# Substitutions in an antibody Fv against ribosomal protein L30

The target is 50S ribosomal protein L30 from a Candidatus Woesearchaeota archaeon.

Target sequence: MIAAVLVRGLIGTRAGTRDTLMMLRLRKKHACVILQDNATNRGMLKKSKDFIAYGPVDQSTVDELKKNRKQVNEKPLVFSMAPPRGGYERKGIKKTHAQGGVLGFRKEMNTLLKKMM

Starting Fv: VH: EVHLQQSGPELVKPGASVKMSCKTSGYSVTTFYMHWMKQSHGKSLEWIGGILTGFEDTTYNQKFKVRATLTVGRSSSTAYMDLRSLTSEDSAVYYCVRQNFSGKAVMIVWGAGTTVTVSS VL: DIVLTQSPGSLTVSLGQRATISCRASESVYGDDFNKFHWYQQKPGQSPKLLIYRASNLAFGIPARFNGSGSGTDFALTINPVEADDVATYFCQQDVFYRWTFGGGTKLEIK

Predicted starting complex, target first:
């Protein structure tokens, strides 16, 4: 399973990227979607990479989300998240996790999600 | 029980290219990080780069960026490293290292290595 | 790149004694609520083997006589008691930004 969180607002977003985010059900900042790891979903995540943080999520973290957060969609599962406790990474929402920021793939996605509950 | 099978030893001349393979067996997950390492005889390890399979995002050590290319096969079961413009300094053992993101723990598996010898 | 400086370069100890290996990072390796810092053991002709992950956690099947400590920039691996099977080269490693770097290595020998 892969989780993706919308970390940037959508104002000024190109139409193609906005359409992809709508297909992912990521309509509001800090929405979190839970996806199966398949080629279609990976394609949408690649296309949206400049607006999202995403990575592997385990079932125990998804179960905690169901207990602690408002679910705003069932299929795929979407939750409304809080801003992360302690804030985002120091280099902000315009740089990738590999660069010390928030965007793109991260190995420790469970850690981010637990901060946003 | 993930196993990595690396391609056999290579003996090449200076200026040649070599393409090494790293095949995953006993596992079918499509998204993982595959790293490539260089170890010259008696030396420490140098990270060459990594590829996130399934997304095919690559990150390279700047030292190798112009000469190394990391790719994956269609099923993501085989990762490749193409190393170009070889010199005697490229004679080393090259490891692939698979990093899985299963559960709470990071699981790391090393290949046995591919020996590359560059001789004039 | 984050440079890891290991010391000593080689270490000779008696069986049953304590061995301590140090590693200093050029900048903090802390991220995602843990130290992204690890220890490896490598015997001649073999691939490196993970000993300690995230500074202080024993990898699967690693005996408790191996102990990792430290945080931020200063880390140590302690082997107590040293056994004959511990003759190897030891490397520290970091992966803070998905870019791996290794220390220069420490050869452990038994007198």
């Amino acid at each position: 399973m892969i989780a993706a969180v919308l970390v940037r607002g959508l104002i000024g977003t190109r139409a193609g990227t906005r359409d992809t985010l709508m297909m992912l059900r990521l309509r509001k900042k800090h929405a979190c979607v839970i996806l199966q790891d398949n080629a279609t979903n990976r394609g949408m995540l690649k296309k949206s990479k400049d607006f999202i943080a995403y990575g592997p999520v385990d079932q125990s973290t998804v179960d905690e989300l169901k207990k602690n957060r408002k679910q705003v969609n069932e299929k795929p599962l979407v939750f409304s998240m809080a801003p992360p406790r302690g804030g985002y990474e120091r280099k902000g929402i315009k740089k990738t996790h590999a660069q010390g920021g928030v965007l793109g793939f991260r190995k420790e996605m469970n850690t981010l999600l637990k901060k946003m509950m | 029980e993930v196993h990595l099978q690396q391609s056999g030893p290579e003996l090449v001349k200076p200026g040649a290219s070599v393409k090494m393979s790293c095949k995953t067996s006993g596992y079918s997950v499509t998204t993982f990080y595959m790293h490539w390492m260089k170890q010259s005889h008696g030396k420490s390890l140098e990270w060459i780069g990594g590829i996130l399979t399934g997304f095919e995002d690559t990150t390279y050590n700047q030292k190798f960026k112009v000469r190394a290319t990391l790719t994956v096969g269609r099923s993501s079961s085989t990762a490749y490293m193409d190393l170009r413009s070889l010199t005697s300094e490229d004679s080393a053992v090259y490891y692939c290292v698979r990093q899985n993101f299963s559960g709470k723990a990071v699981m790391i598996v090393w290949g046995a290595g591919t020996t590359v010898t560059v001789s004039s | 790149d984050i440079v890891l400086t290991q010391s000593p370069g080689s270490l000779t100890v008696s069986l049953g004694q304590r061995a301590t290996i140090s590693c200093r990072a050029s900048e903090s390796v802390y991220g995602d609520d843990f130290n992204k810092f690890h220890w490896y053991q490598q015997k001649p002709g073999q691939s490196p083997k993970l000993l300690i992950y995230r500074a202080s956690n024993l990898a699967f099947g690693i005996p408790a006589r191996f102990n990792g400590s430290g945080s931020g920039t200063d880390f140590a691996l302690t082997i107590n008691p040293v056994e004959a099977d511990d003759v190897a080269t030891y490397f520290c490693q970091q992966d803070v930004f998905y870019r791996w770097t290794f220390g220069g290595g420490t050869k452990l020998e038994i007198k």

All structures and binding outcomes here are a computer model's predictions, not measurements.

## CDR-H2 and CDR-L3

Trial 1 is H:p.Gly54Asp + L:p.Phe97Leu (H: and L: mark the binder's heavy and light chains, each numbered sequentially; unprefixed residues are the target's). The backbone of H:Gly54 hydrogen-bonds to Arg42, and L:Phe97 rests against Ala98 and Gly100. The variant ranks far lower than the parent sequence, the best design so far, which is replaced only when a variant outranks it. No reliable pose emerges. Aspartate might suit a nearby arginine, but this loop may need glycine's backbone freedom, or leucine may cover Ala98 poorly.

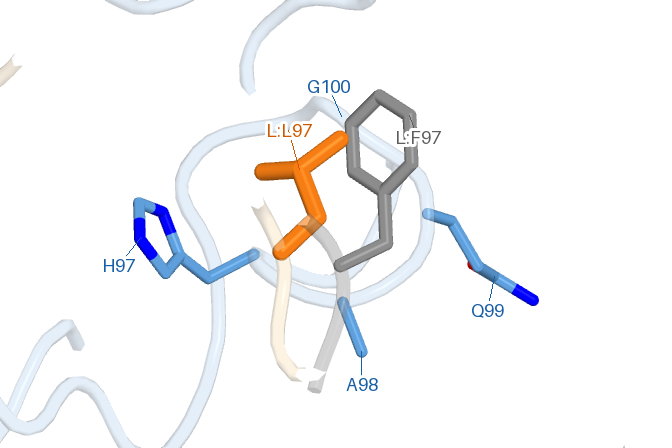
L:p.Phe97Leu is shown with the old side chain in gray, the new in orange, and target His97, Ala98, Gln99 and Gly100 in blue. The close-ups each come from a single predicted structure, whose polar contacts are dashed; the text follows the consensus of the predictions, so the two can differ.

Trial 2, H:p.Gly54Thr + L:p.Tyr98Phe, changes the same glycine and a tyrosine that lies against His97, Ala98 and Lys107, hydrogen-bonding to His97 and the Lys107 backbone. The pair is computed to be strongly unfavorable, with the binder's placement uncertain. A branched side chain replacing glycine, or the missing tyrosine hydroxyl, could be responsible.

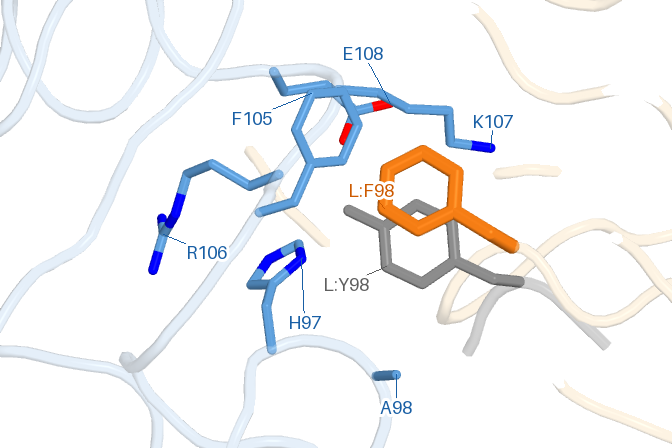
L:p.Tyr98Phe is overlaid on the parent pose beside His97, Ala98 and Lys107.

Trial 3, H:p.Leu52Ser + L:p.Tyr98Ser, replaces that tyrosine along with a leucine that contacts Phe105. It ranks far lower and yields no dependable complex. Serine is probably too small and polar to supply the packing of either residue.

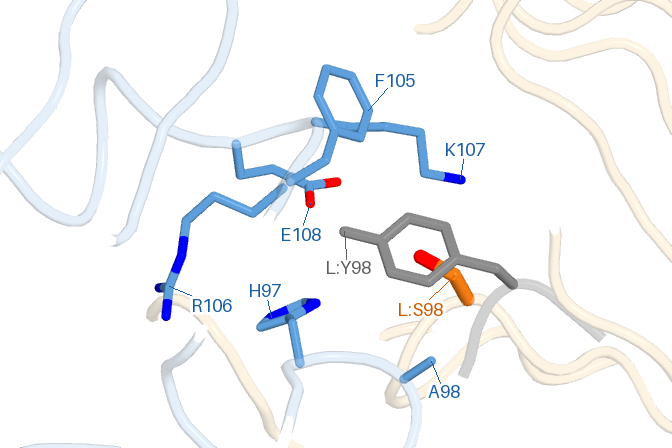
L:p.Tyr98Ser appears with His97, Ala98, Phe105 and Lys107.

## Around the target's Phe105–Glu108 loop and Arg42 helix

Trial 4 makes H:p.Gln99Asn + H:p.Phe101Leu in CDR-H3. H:Gln99 only grazes Lys107, while H:Phe101 sits against Pro56, Phe105 and Lys107. The result ranks far below the parent sequence, and its contacts cannot be assigned. Both side chains shrink, which plausibly leaves a gap along the target loop.

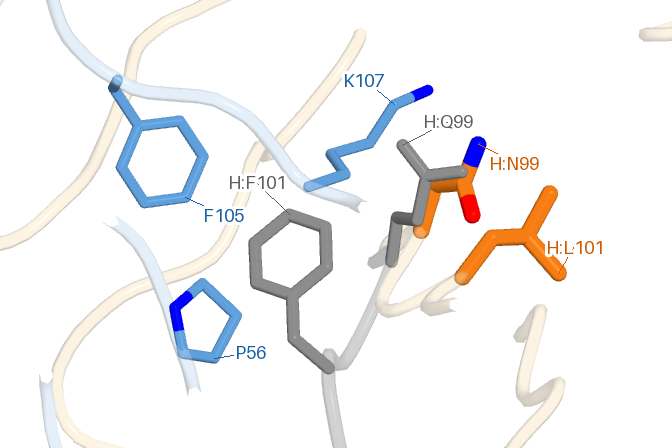
H:p.Gln99Asn + H:p.Phe101Leu is overlaid on the parent pose near Pro56, Phe105 and Lys107.

Trial 5 is L:p.Phe34Tyr + L:p.Lys36Tyr in CDR-L1. Both original residues meet Glu108, the phenylalanine through packing and the lysine through a salt bridge. The change is computed to be highly unfavorable, leaving the pose unresolved. Neutral tyrosine cannot replace the charge pair, a likely cost, although the added hydroxyl at L:34 may also matter.

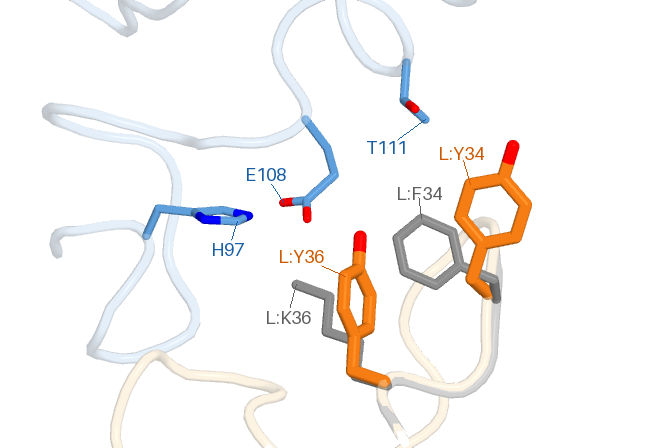
L:p.Phe34Tyr + L:p.Lys36Tyr is laid onto the parent pose with His97, Glu108 and Thr111.

In trial 6, H:p.Thr31Asp + H:p.Phe55Met, the original CDR-H1 threonine hydrogen-bonds to Asp37. H:Phe55, in CDR-H2, nestles between helix residues Arg42, Leu45 and Lys46 and strand residues Ile2 and Tyr54. This variant ranks much lower and has no trustworthy pose. The new aspartate may repel Asp37, and flexible methionine may fill the ring's site poorly.

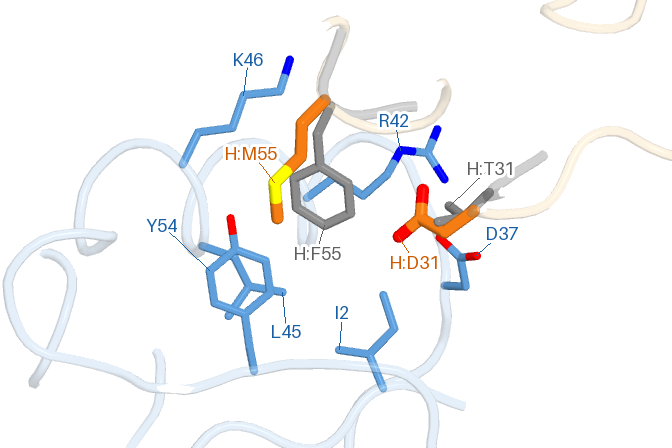
H:p.Thr31Asp + H:p.Phe55Met is overlaid on the parent pose among Ile2, Asp37, Arg42, Leu45, Lys46 and Tyr54.

Trial 7, H:p.Phe55Trp + H:p.Phe101Glu, alters both the ring beside Leu45 and the ring beside Pro56 and Phe105. It is computed to be very unfavorable, and the model cannot place the binder with confidence. Tryptophan may be too bulky, while glutamate, despite nearby Lys107, would bring charge onto a largely nonpolar patch.

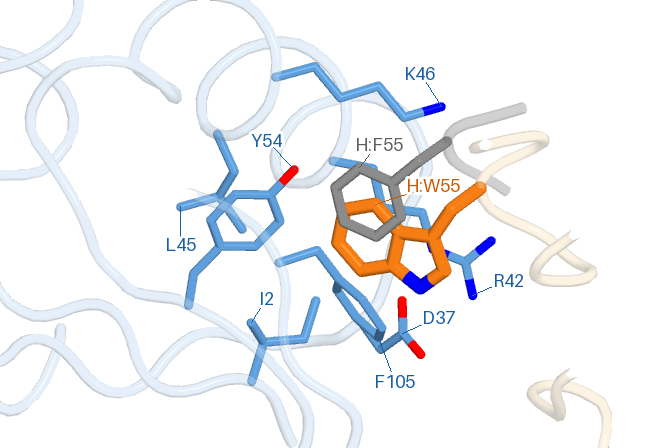
H:p.Phe55Trp is drawn with Ile2, Arg42, Leu45, Lys46 and Tyr54.

## CDR-L1 and the first two heavy-chain loops

Trial 8 is H:p.Phe55Asp + L:p.Asp33Glu, replacing the ring at the Arg42 helix and an aspartate that forms a salt bridge with Lys115. The design ranks far lower, with no clear binding mode. Glutamate preserves the charge at L:33, so losing hydrophobic packing at H:55 seems the likelier cause, though the two are not tested separately.

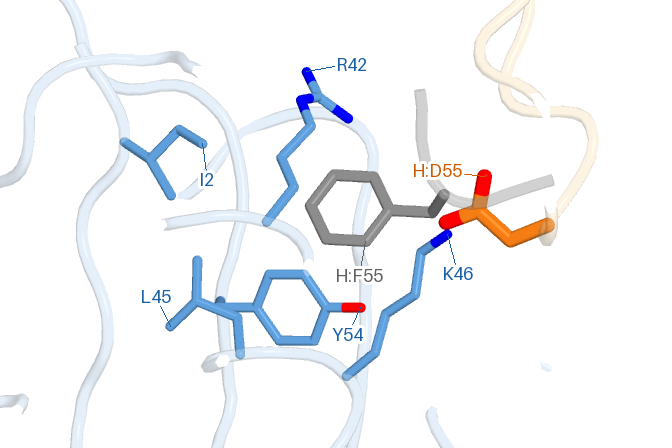
H:p.Phe55Asp is shown among Ile2, Arg42, Leu45, Lys46 and Tyr54.

Trial 9 combines H:p.Leu52Tyr + L:p.Asp32Pro. The leucine contacts Phe105, and the aspartate lies against Glu108, close to the like charges of that residue and Glu89. Together they are computed to be strongly unfavorable, and the geometry is uncertain. Any relief of repulsion may be outweighed by proline reshaping the loop or tyrosine crowding Phe105.

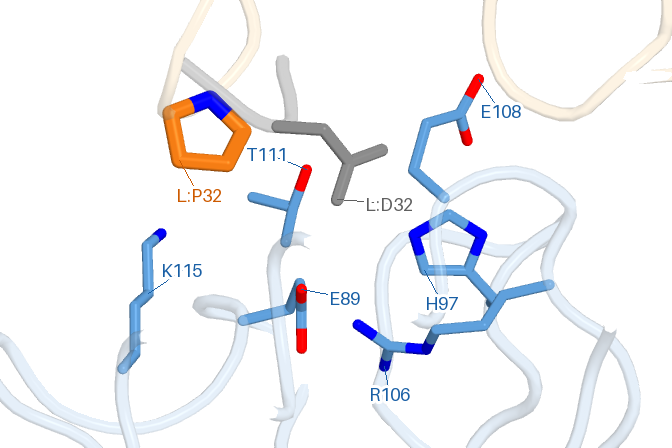
L:p.Asp32Pro is laid onto the parent pose near Glu89, His97, Glu108 and Thr111.

Trial 10, H:p.Thr30Ser + L:p.Asp33Tyr, changes a threonine that brushes Asp37 and Arg42, and the aspartate paired with Lys115. It ranks far below the parent sequence. No new contacts can be trusted, but losing the salt bridge is a plausible explanation.

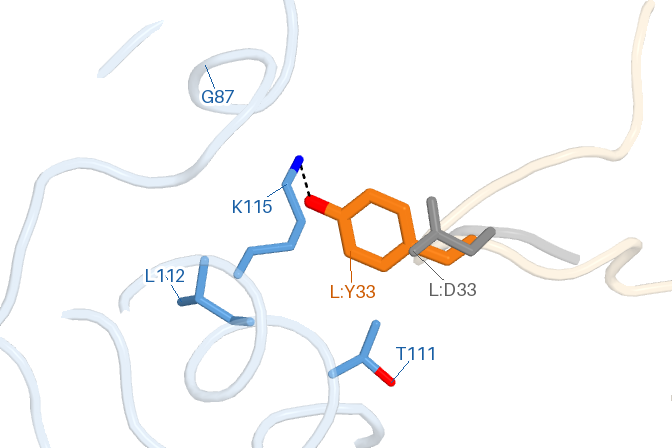
L:p.Asp33Tyr appears with Gly87, Thr111, Leu112 and Lys115.

Trial 11 is H:p.Phe32Tyr + L:p.Gly31Phe, at CDR-H1 and CDR-L1 positions with no consistent hold on the target. The variant ranks much lower and lacks a reliable pose. Direct contacts do not explain this; a change in loop shape is one possibility.

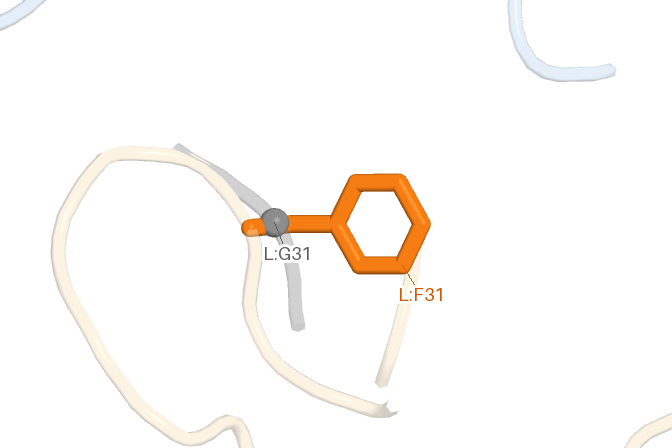
L:p.Gly31Phe is shown with no target residue near enough to draw.

## The CDR3 loops and surrounding positions

Trial 12, L:p.Phe97His + L:p.Tyr98Phe, changes the CDR-L3 rings that cover Ala98 and Gly100 and hydrogen-bond to His97 and the Lys107 backbone. It ranks lower, a milder drop than in trial 2, which shares L:p.Tyr98Phe. The pose is again doubtful. The lost hydroxyl and the smaller, more polar histidine could each contribute.

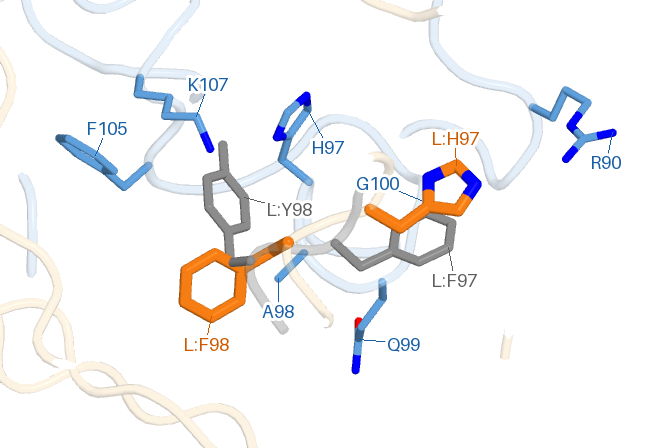
L:p.Phe97His + L:p.Tyr98Phe is drawn with His97, Ala98, Gly100 and Lys107.

Trial 13 is H:p.Asp57Glu + H:p.Gly103Thr. The CDR-H2 aspartate just reaches Tyr54, and the CDR-H3 glycine makes only glancing contact with Asp58. This pair is computed to be favorable, and the variant becomes the parent sequence. H:Thr103 hydrogen-bonds to Asp58 and rests against Asn110, while H:Glu57 still only skims Tyr54. Elsewhere, H:Tyr33 gains packing against Lys107. Threonine's hydroxyl and methyl plausibly use space that glycine leaves empty, but neither substitution is tested alone.

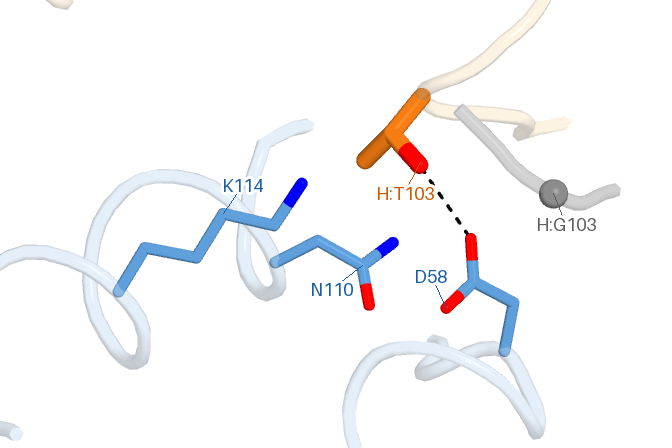
H:p.Gly103Thr is shown near Asp58, Asn110 and Lys114, with the old binder laid onto the new pose.

Trial 14 applies H:p.Phe101Tyr + L:p.Asp32Glu. The phenylalanine contacts Pro56, Phe105 and Lys107, and the aspartate, still near Glu89, now lies against Thr111 as well as Glu108. The design ranks far lower than the new parent sequence and cannot be placed reliably. There may be no room for a hydroxyl at H:101, or the longer acid may approach the target's glutamates too closely.

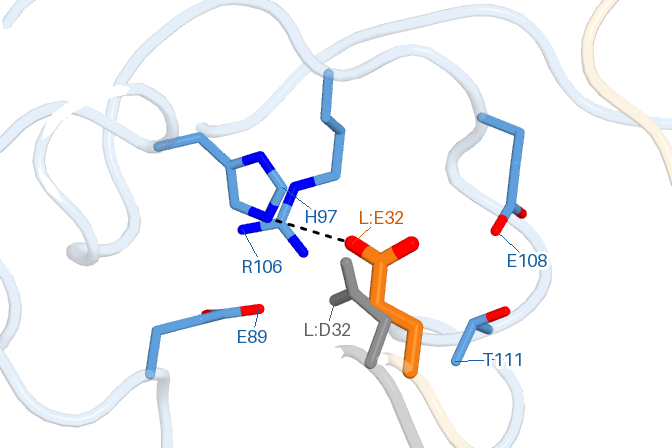
L:p.Asp32Glu appears beside Glu89, His97, Glu108 and Thr111.

Trial 15 is H:p.Val29Ser + H:p.Gln99Glu. The CDR-H1 valine has no persistent target contact, and the CDR-H3 glutamine grazes Lys107. The variant ranks far higher, and both substitutions are carried into the parent sequence. H:Glu99 lies along Lys107 and forms a salt bridge with it, while H:Ser29 gains no lasting contact. Exchanging an amide for an acid adds a complementary charge at nearly the same size. That probably explains the gain, though an indirect effect of the serine cannot be excluded.

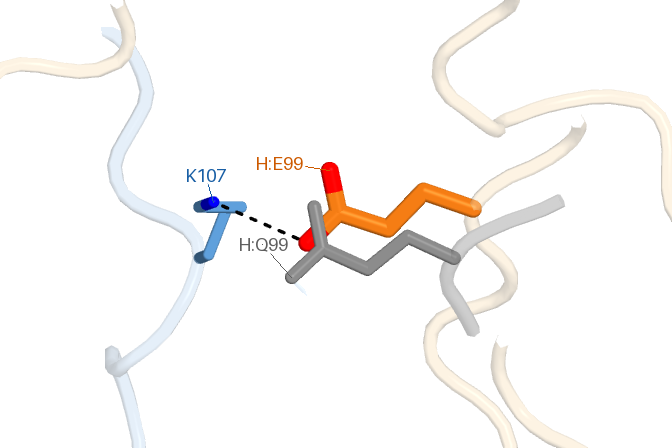
H:p.Gln99Glu is shown with Lys107.

## The light chain around His97

Trial 16 repeats L:p.Phe97His + L:p.Tyr98Phe on this parent sequence. Here L:Phe97 covers Ala98, and L:Tyr98 keeps its packing and its hydrogen bonds to His97 and the Lys107 backbone. The pair is again computed to be unfavorable, but now the pose is interpretable. L:His97 scarcely reaches Ala98, and L:Phe98 has no stable contact. L:Asp32 also loses its packing against Thr111, while H:Thr103 gains packing against Asp58. This suggests that the tyrosine hydroxyl anchors the whole ring, although the neighboring histidine may share the blame.

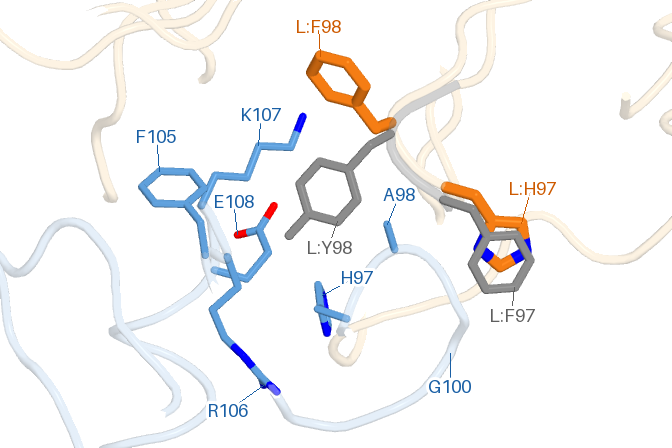
L:p.Phe97His + L:p.Tyr98Phe appears with His97, Ala98, Gly100, Lys107 and Glu108.

Trial 17 is H:p.Phe55Lys + L:p.Asp32Ile. The phenylalanine fills the site beside the Arg42 helix. The aspartate, still near the target's acids, contacts Glu108 and Thr111 and now hydrogen-bonds to His97. This design ranks far lower, without a dependable pose. Lysine may be repelled by Arg42 and Lys46, and isoleucine's side chain cannot hydrogen-bond.

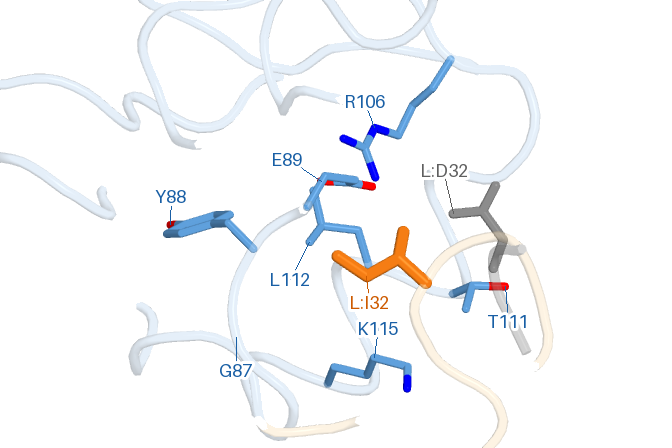
L:p.Asp32Ile is drawn near Glu89, Arg106, Thr111 and Lys115.

## The whole interface

The best design comes from trial 15 and ranks far higher than the start, with a confidently predicted interface. It carries H:p.Val29Ser + H:p.Asp57Glu + H:p.Gln99Glu + H:p.Gly103Thr.

Final Fv: VH: EVHLQQSGPELVKPGASVKMSCKTSGYSSTTFYMHWMKQSHGKSLEWIGGILTGFEETTYNQKFKVRATLTVGRSSSTAYMDLRSLTSEDSAVYYCVRENFSTKAVMIVWGAGTTVTVSS VL: DIVLTQSPGSLTVSLGQRATISCRASESVYGDDFNKFHWYQQKPGQSPKLLIYRASNLAFGIPARFNGSGSGTDFALTINPVEADDVATYFCQQDVFYRWTFGGGTKLEIK

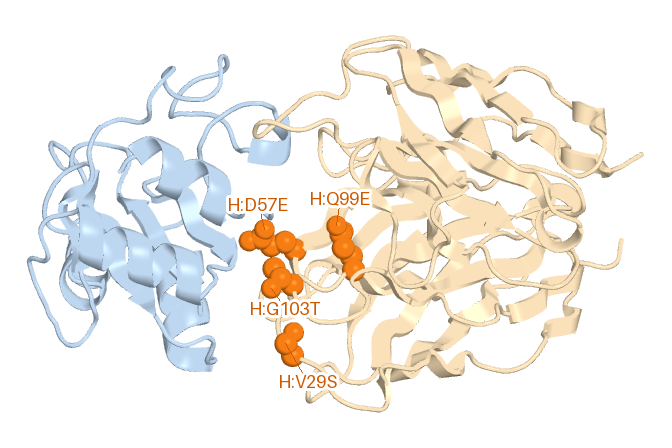
The final complex is shown with the target in pale blue, the binder in pale orange and side chains that differ from the start as orange spheres.

The predictions favor a binder that surrounds Lys107 with acids and aromatic rings. H:Glu99 and L:Asp95 pair with its charge, while H:Tyr33, H:Phe101 and L:Tyr98 pack around it. They also favor complementary charges nearby, with L:Lys36 facing Glu108 and L:Asp33 facing Lys115.

For packing, the preferred set is phenylalanine at H:55 between helix and strands, leucine at H:52 and phenylalanine at H:101 against Phe105, and phenylalanine at L:97 over Ala98. Hydrogen bonds come from L:Tyr98 to His97 and the Lys107 backbone, H:Thr31 to Asp37, and H:Thr30 and the H:Gly54 backbone to Arg42. In the final model, H:Glu57 also bonds to Tyr54. A small polar residue at H:103 may help, though its trial 13 contacts are not evident in the final interface.

The predictions argue against resizing or charging the heavy-chain phenylalanines at H:55 and H:101, removing the L:Tyr98 hydroxyl, breaking salt bridges, or adding side chains at H:Gly54 and L:Gly31. Even L:Asp32, despite its acidic neighbors, is replaced only in variants that rank far lower. Because every trial changes two residues, each preference at a single position remains an inference.